# Reshaping a nanobody interface with YhbY

The target is YhbY, a ribosome assembly RNA-binding protein from Bacillota: MITGKQRAYLRKMAHQLEPIFQIGKEGVTDAFIDGLNKALTKREILKVHILETAMLDTRDTCNYVAERLGAEPVQAIGNKFIIYRKSDEEKYRKIELPRK

The starting binder is a nanobody: QVQLQESGGGLVQAGGSLRLSCAASGSGFTILGMGWYRQAPGKEREQVAGIFDDGTIRYADSVKGRFTISRDNDTVYLQMNSLKPEDTAVYYCAAFTTAVSQPHLIRRYWGQGTQVTVSS

Folding the sequences together gives this model.
Amino acid sequence: MITGKQRAYLRKMAHQLEPIFQIGKEGVTDAFIDGLNKALTKREILKVHILETAMLDTRDTCNYVAERLGAEPVQAIGNKFIIYRKSDEEKYRKIELPRK
Amino acid sequence: QVQLQESGGGLVQAGGSLRLSCAASGSGFTILGMGWYRQAPGKEREQVAGIFDDGTIRYADSVKGRFTISRDNDTVYLQMNSLKPEDTAVYYCAAFTTAVSQPHLIRRYWGQGTQVTVSS
């Protein structure tokens, strides 16, 4: 689990990120989870956009997706959320969290 | 619509074991996953373990190798071995669900919590 200090650091880093995944009316599908899993391994942090037509609760959706992926929920505001997972592949590890 | 009832908490000495249980009840819902969270005084609630309907199991790093989550239908269990004083917290069962009438709307429901106290 990351600390509140580490989560704040990730929020600042992710402020300018563009969403690269979207959740539409199909909701959170297995294919979506698979895509996120692969992207997290390479990017470690990413932003997801929940389309208005999905009619989902952003916080509960973020927490579900993060927990299913073994990722950390970083932020869930409006119709977007951010998740983080340290890559298991050293070549993709680029994010260095502040100490506790 | 969904009610979660925890049991199995208590006082135990360091190195000891406890087994938590949580039963989900109600109608008109589908469970996507169940899990355990904990909250120590003055700290944020944190995930301990989760088990999802596709067989995925997740553990917090601090409990890996000591805790085991399992599920039988709508009941989830947490076997806690080699307990440490830092495991002292209120443990909450949680379930991610959708209503049968709204199968894409994910909601998280919480139990009332059960106290686990590990003395040194």

The site centres on the target's helical residues D60, N63, Y64, E67 and R68, with loops nearby around V28 and L56. All structures and binding outcomes here are computed, and none is measured experimentally.

Numbering is sequential along each chain, not by an antibody scheme. Mutations are always in the binder, and the residues they contact belong to the target. Each mutant is made from, and compared with, the baseline: the best design so far.

## I to L at position 106

In CDR3, the binder's I106 rests against target V28 and Y64. What happens with its isomer, leucine?

Prediction: The mutation is harmless, and the baseline stays. L106 keeps Y64 and trades V28 for D60, suggesting some freedom in the shape of this aliphatic side chain.

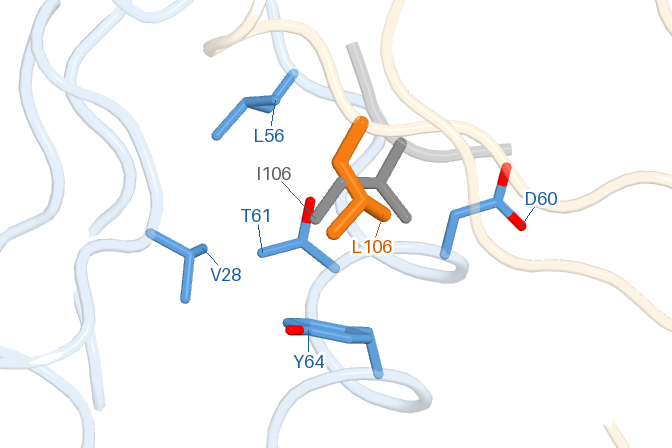
I to L at position 106, with the old side chain gray, the new one orange and target residues, including V28, D60 and Y64, blue. Here and below, any dashes link polar atoms that lie close in one sampled model; only those that persist from model to model count as bonds in the text.

## R to Y at position 58

In CDR2, R58 hydrogen-bonds to the backbone of target R68 and lies against L69 and G70. Can tyrosine stand in?

Prediction: This mutant binds far worse, with no reliable placement on the target. A rigid ring may be unable to reproduce arginine's flexible reach to the backbone.

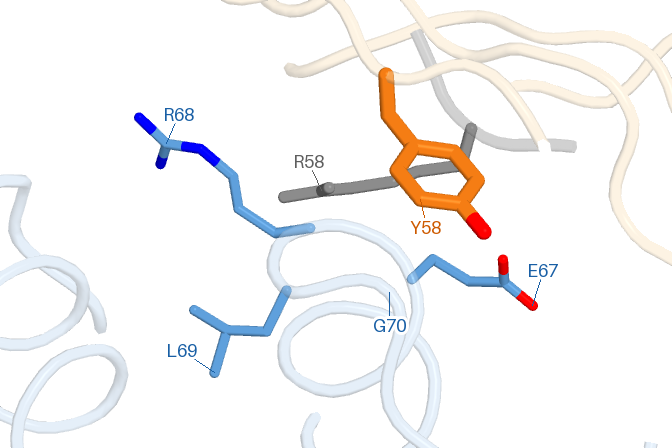
R to Y at position 58, beside target R68, L69 and G70.

## L to I at position 32, R to P at position 58

L32 in CDR1 touches target Y64, while R58 holds the backbone of target R68. How do isoleucine and proline fare?

Prediction: Together they greatly impair binding, leaving the pose uncertain. Proline cannot donate a hydrogen bond and may distort the strand, though either mutation could contribute.

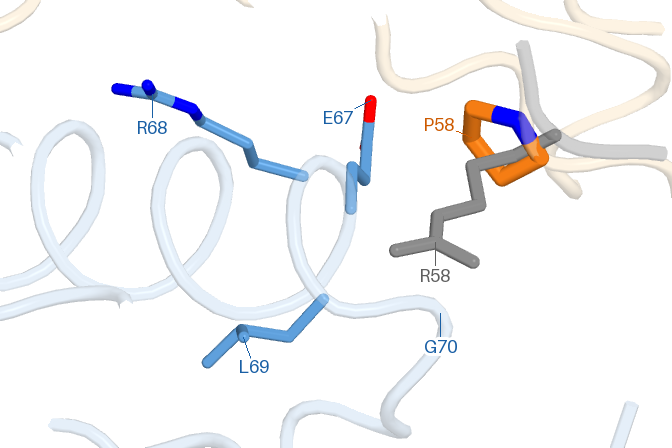
R to P at position 58, laid onto the baseline pose near target R68 and G70.

## R to Y at position 58, F to H at position 96

Tyrosine again replaces the arginine that meets target R68, and histidine replaces CDR3's F96, which covers N63, Y64 and E67. What follows?

Prediction: The pair is very harmful, and no dependable complex emerges. Y58 alone does similar damage, so we learn little about histidine.

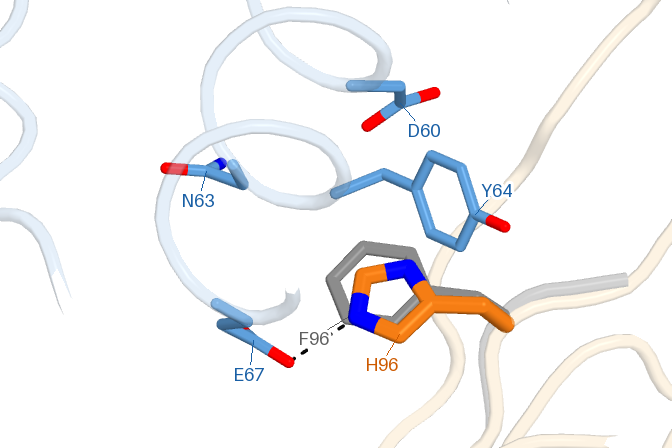
F to H at position 96, beside target N63, Y64 and E67.

## R to N at position 108

The binder's R108 forms a salt bridge with target E67, touches N63 and hydrogen-bonds through its own backbone to D60. What does asparagine do here?

Prediction: It makes a poorer binder. N108 keeps the backbone bond and engages D60 further, but this apparently cannot repay the lost charge pairing with E67.

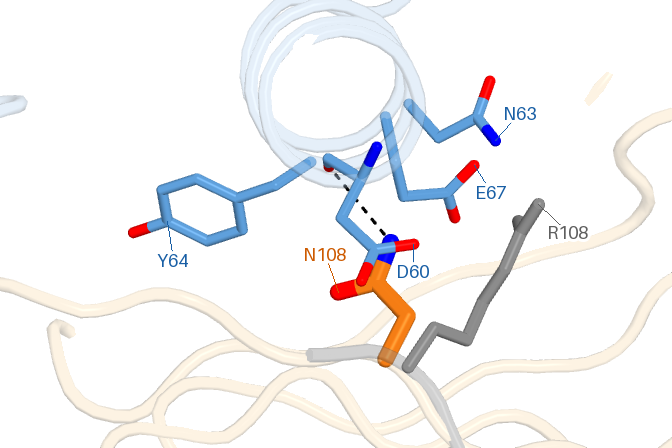
R to N at position 108, with target D60, N63 and E67.

## R to I at position 58, I to W at position 106

R58 bonds to the backbone of target R68, and I106 meets V28 and Y64. What if the first becomes isoleucine and the second tryptophan?

Prediction: Binding is far worse, without a trustworthy pose. Isoleucine has no side-chain donor and tryptophan may crowd its site, but their effects cannot be separated.

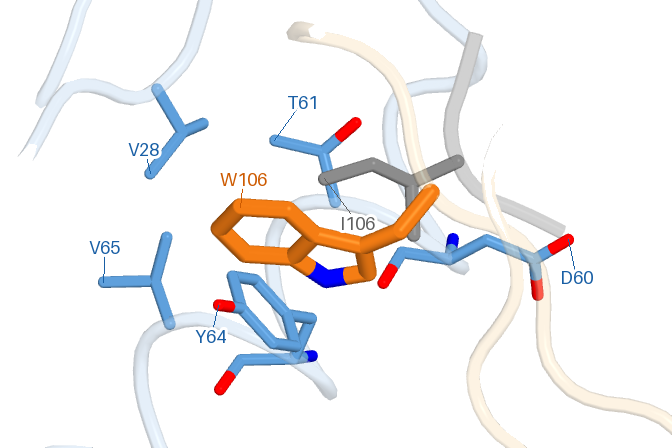
I to W at position 106, laid onto the baseline pose near target V28 and Y64.

## I to T at position 106

Threonine is branched like isoleucine, but smaller and polar. How does it do against target V28 and Y64?

Prediction: The mutant is a far poorer binder and cannot be placed with confidence. Since leucine is tolerated, this patch probably needs a substantial nonpolar surface.

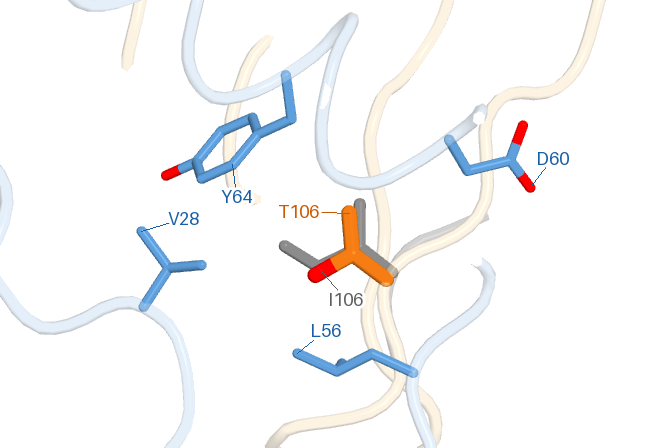
I to T at position 106, with target V28, L56 and Y64.

## R to T at position 58

Threonine can also donate a hydrogen bond. Can it take over R58's link to the backbone of target R68?

Prediction: The mutation severely impairs binding, and the pose is unresolved. Threonine is probably too short. As tyrosine also fares badly, a donor alone seems insufficient.

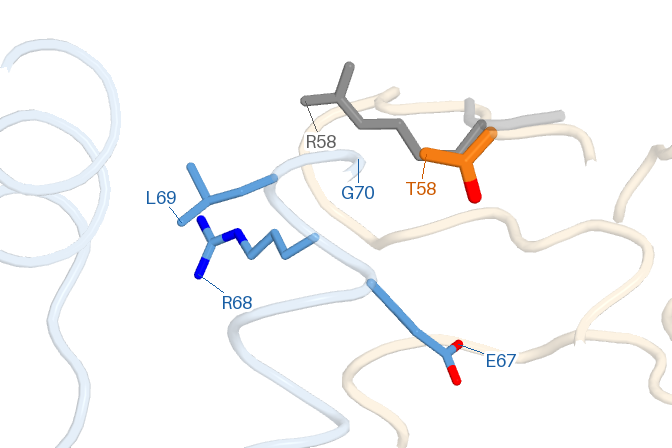
R to T at position 58, facing target R68, L69 and G70.

## F to T at position 96

The binder's F96 spans target N63, Y64 and E67. What comes of exchanging its ring for threonine?

Prediction: This mutant binds worse. T96 reaches only Y64, which suggests that the ring's breadth helps cover the helix.

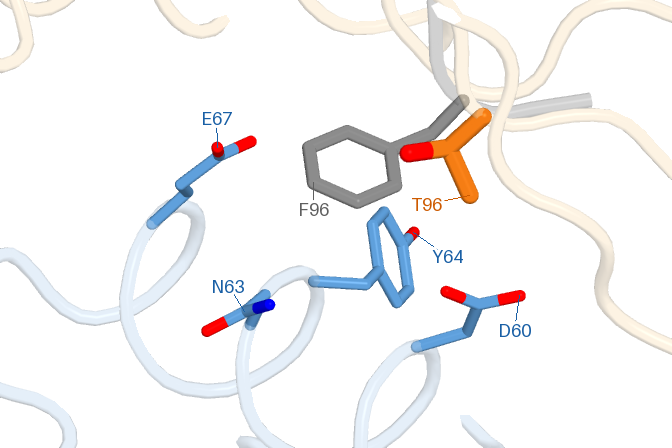
F to T at position 96, facing target N63, Y64 and E67.

## L to F at position 105, I to Y at position 106

L105 leans on target L56, and I106 on V28 and Y64. Suppose both become aromatic: what then?

Prediction: The combination is harmful. F105 adds D57, while Y106 adds L56, T61 and a hydrogen bond to the V28 backbone. However, binder R108 loses its D60 bond and E67 salt bridge. The rings may shift the loop, gaining local contact at a greater cost nearby.

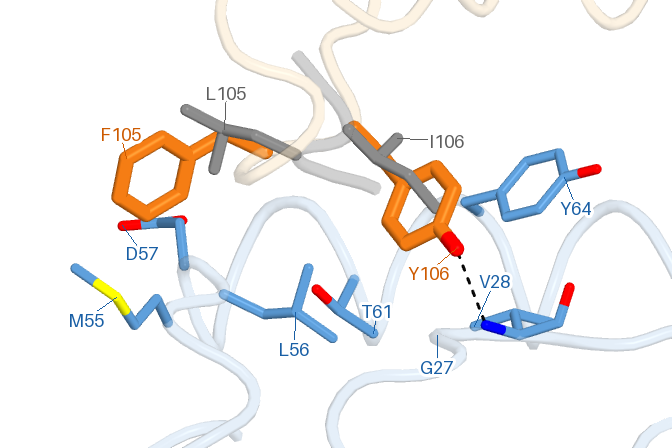
L to F at position 105 and I to Y at position 106, with target V28, L56, D57 and Y64.

## R to N at position 58, I to R at position 106

Asparagine shortens the side chain that reaches target R68, and arginine replaces the isoleucine against V28 and Y64. How does the pair fare?

Prediction: It binds far worse, with no convincing pose. Lost reach and a charge on a nonpolar patch are both plausible causes.

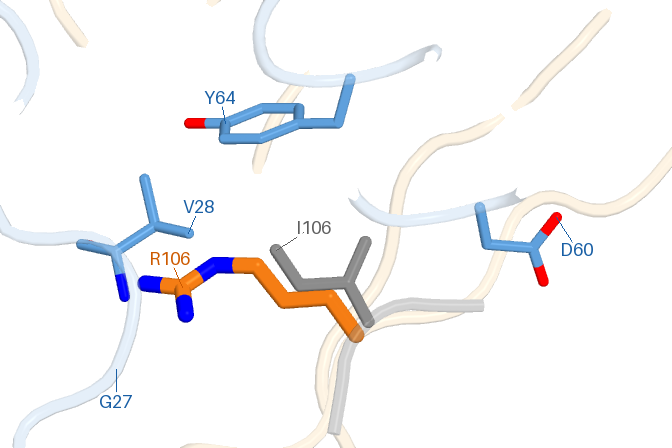
I to R at position 106, laid onto the baseline pose near target V28, D60 and Y64.

## A to S at position 99

A99 in CDR3 has no lasting contact with the target. Does adding a hydroxyl matter?

Prediction: It improves binding, and this mutant becomes the baseline. S99 makes no steady contact either, but binder H104 now touches target G27. An indirect effect on loop shape is possible.

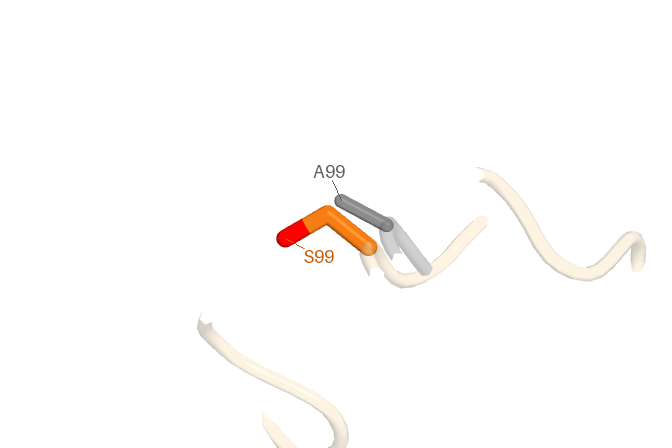
A to S at position 99, with no target residue close enough to draw.

## F to T at position 52, R to D at position 108

F52 in CDR2 lies across target Y64, E67 and R68, while R108 pairs with E67. What do threonine and aspartate bring?

Prediction: They make a far poorer binder of uncertain placement. Losing the ring and setting a negative charge near E67 could each be responsible.

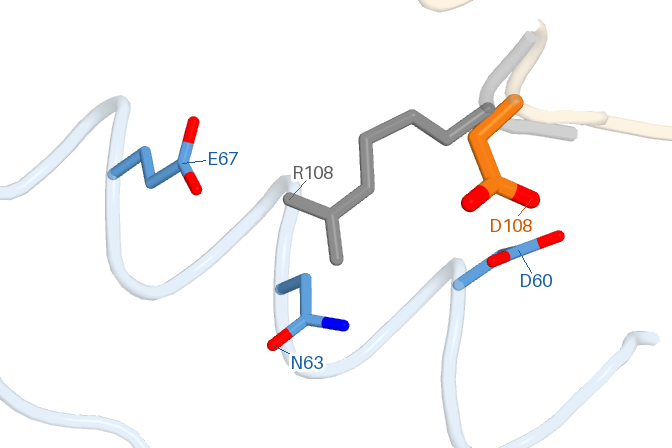
R to D at position 108, laid onto the baseline pose near target D60, N63 and E67.

## F to Y at position 96, H to N at position 104

F96 covers target N63, Y64 and E67. H104 bonds to the backbone of target K25 and E26 and touches E26 and G27. What happens with tyrosine and asparagine?

Prediction: The mutant binds better, and both mutations enter the baseline. Y96 retains the ring contacts and adds a hydrogen bond to E67. N104 keeps K25 and G27 but releases E26. Either mutation could supply the gain.

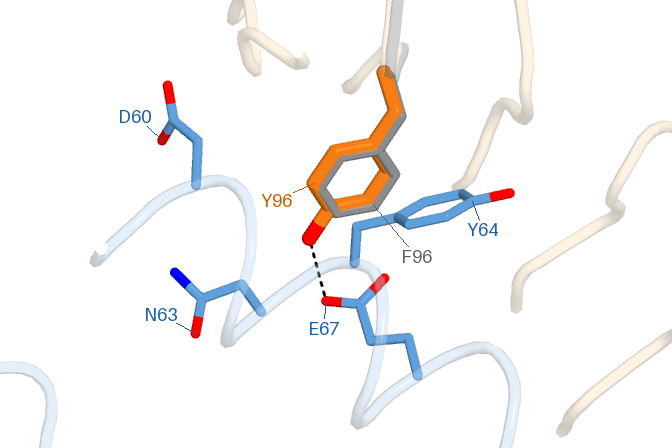
F to Y at position 96, with target N63, Y64 and E67.

## Y to I at position 96, L to Y at position 105

Y96 lies on the target helix and bonds to E67, while L105 touches L56 and D57. What if the first loses a ring and the second gains one?

Prediction: Binding is greatly impaired, and no reliable pose is found. Ring loss at 96 would fit the threonine result, although bulk at 105 may also hurt.

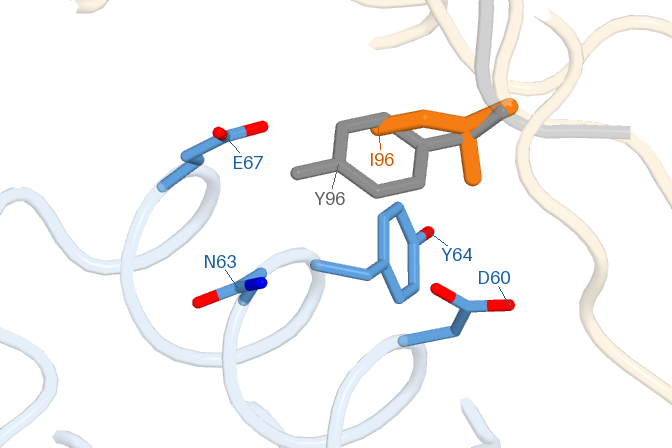
Y to I at position 96, beside target N63, Y64 and E67.

## L to F at position 105, R to Q at position 107

L105 contacts target L56 and D57, and the baseline's R107 forms salt bridges with D57 and D60. How do phenylalanine and glutamine compare?

Prediction: This is a far poorer binder. F105 adds M55 to its contacts, but Q107 only grazes D60. The lost salt bridges are a likely cause, though phenylalanine may share the blame.

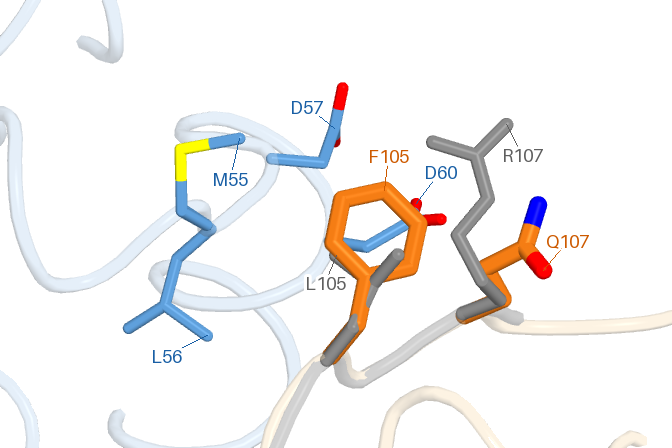
L to F at position 105 and R to Q at position 107, with target M55, L56, D57 and D60.

## G to A at position 33, T to I at position 97

Neither G33 in CDR1 nor T97 in CDR3 touches the target consistently. What do alanine and isoleucine change?

Prediction: The pair is helpful and joins the baseline. A33 just brushes target Y64, I97 has no steady contact, and binder R107 now rests against D57. These contacts explain little; better support for the loops is one possibility.

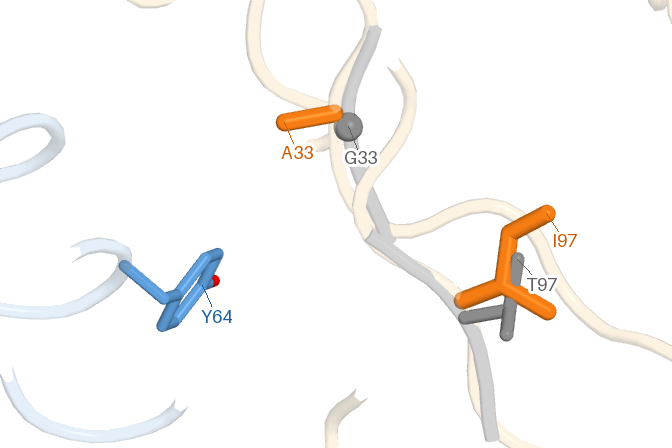
G to A at position 33 and T to I at position 97, with target Y64.

## Y to H at position 96, R to L at position 107

Y96 hydrogen-bonds to target E67, while R107 touches D57 and pairs with D60. Can histidine and leucine fill these roles?

Prediction: The mutant binds far worse. H96 preserves tyrosine's contacts, including the hydrogen bond. L107 touches both aspartates but offers no countercharge, making the lost salt bridge the likelier cause.

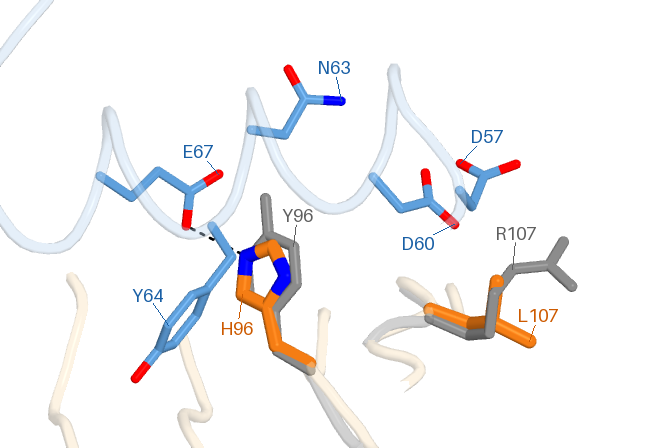
Y to H at position 96 and R to L at position 107, with target D57, D60, Y64 and E67.

## Y to F at position 96

Returning to phenylalanine removes the hydroxyl that bonds to target E67. What is the effect?

Prediction: Binding is about the same, and the baseline keeps Y96. F96 still covers N63, Y64 and E67, so the ring seems to matter more than the hydrogen bond. This hints that binder N104 contributes to the earlier gain, though it is never tested alone.

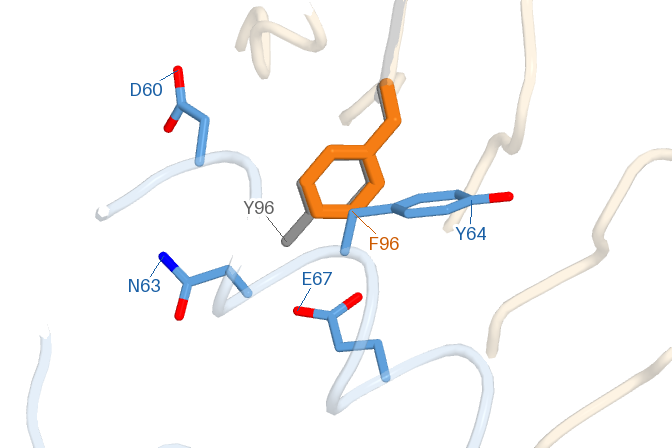
Y to F at position 96, with target N63, Y64 and E67.

## The resulting design

The best design overall is: QVQLQESGGGLVQAGGSLRLSCAASGSGFTILAMGWYRQAPGKEREQVAGIFDDGTIRYADSVKGRFTISRDNDTVYLQMNSLKPEDTAVYYCAAYITSVSQPNLIRRYWGQGTQVTVSS

It carries G to A at position 33, F to Y at position 96, T to I at position 97, A to S at position 99 and H to N at position 104. It is a far better predicted binder than the start, with a confidently modelled interface.

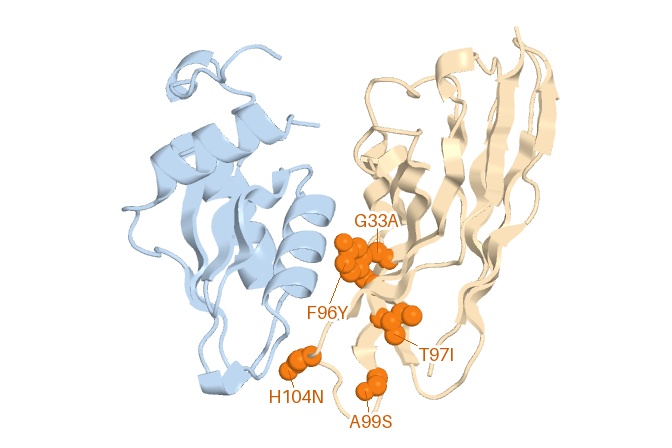
The final complex, with the target pale blue, the binder pale orange and side chains that differ from the start as orange spheres.

## What YhbY asks of a binder

The predictions favor nonpolar cover around target Y64, supplied by binder L32, F52, an aromatic F or Y at 96, and an aliphatic I or L at 106. Binder L105 extends that cover to target L56.

They also favor complementary charges: binder R107 by target D57 and D60, and binder R108 by E67. Binder R58 appears to need its long reach to the backbone of target R68, since every mutant replacing it is predicted to bind far worse. Binder D54 pairs with target R68, and framework Y37 and Q47 meet target E67, although no mutation tests them.

The predictions argue against replacing those arginines, removing the ring at 96 or placing a small polar residue at 106. Aromatics at 105 and 106 also look unfavorable, though they appear only alongside other mutations. The predicted gains come from modest mutations that preserve the central contacts, several at positions with little or no direct hold on the target.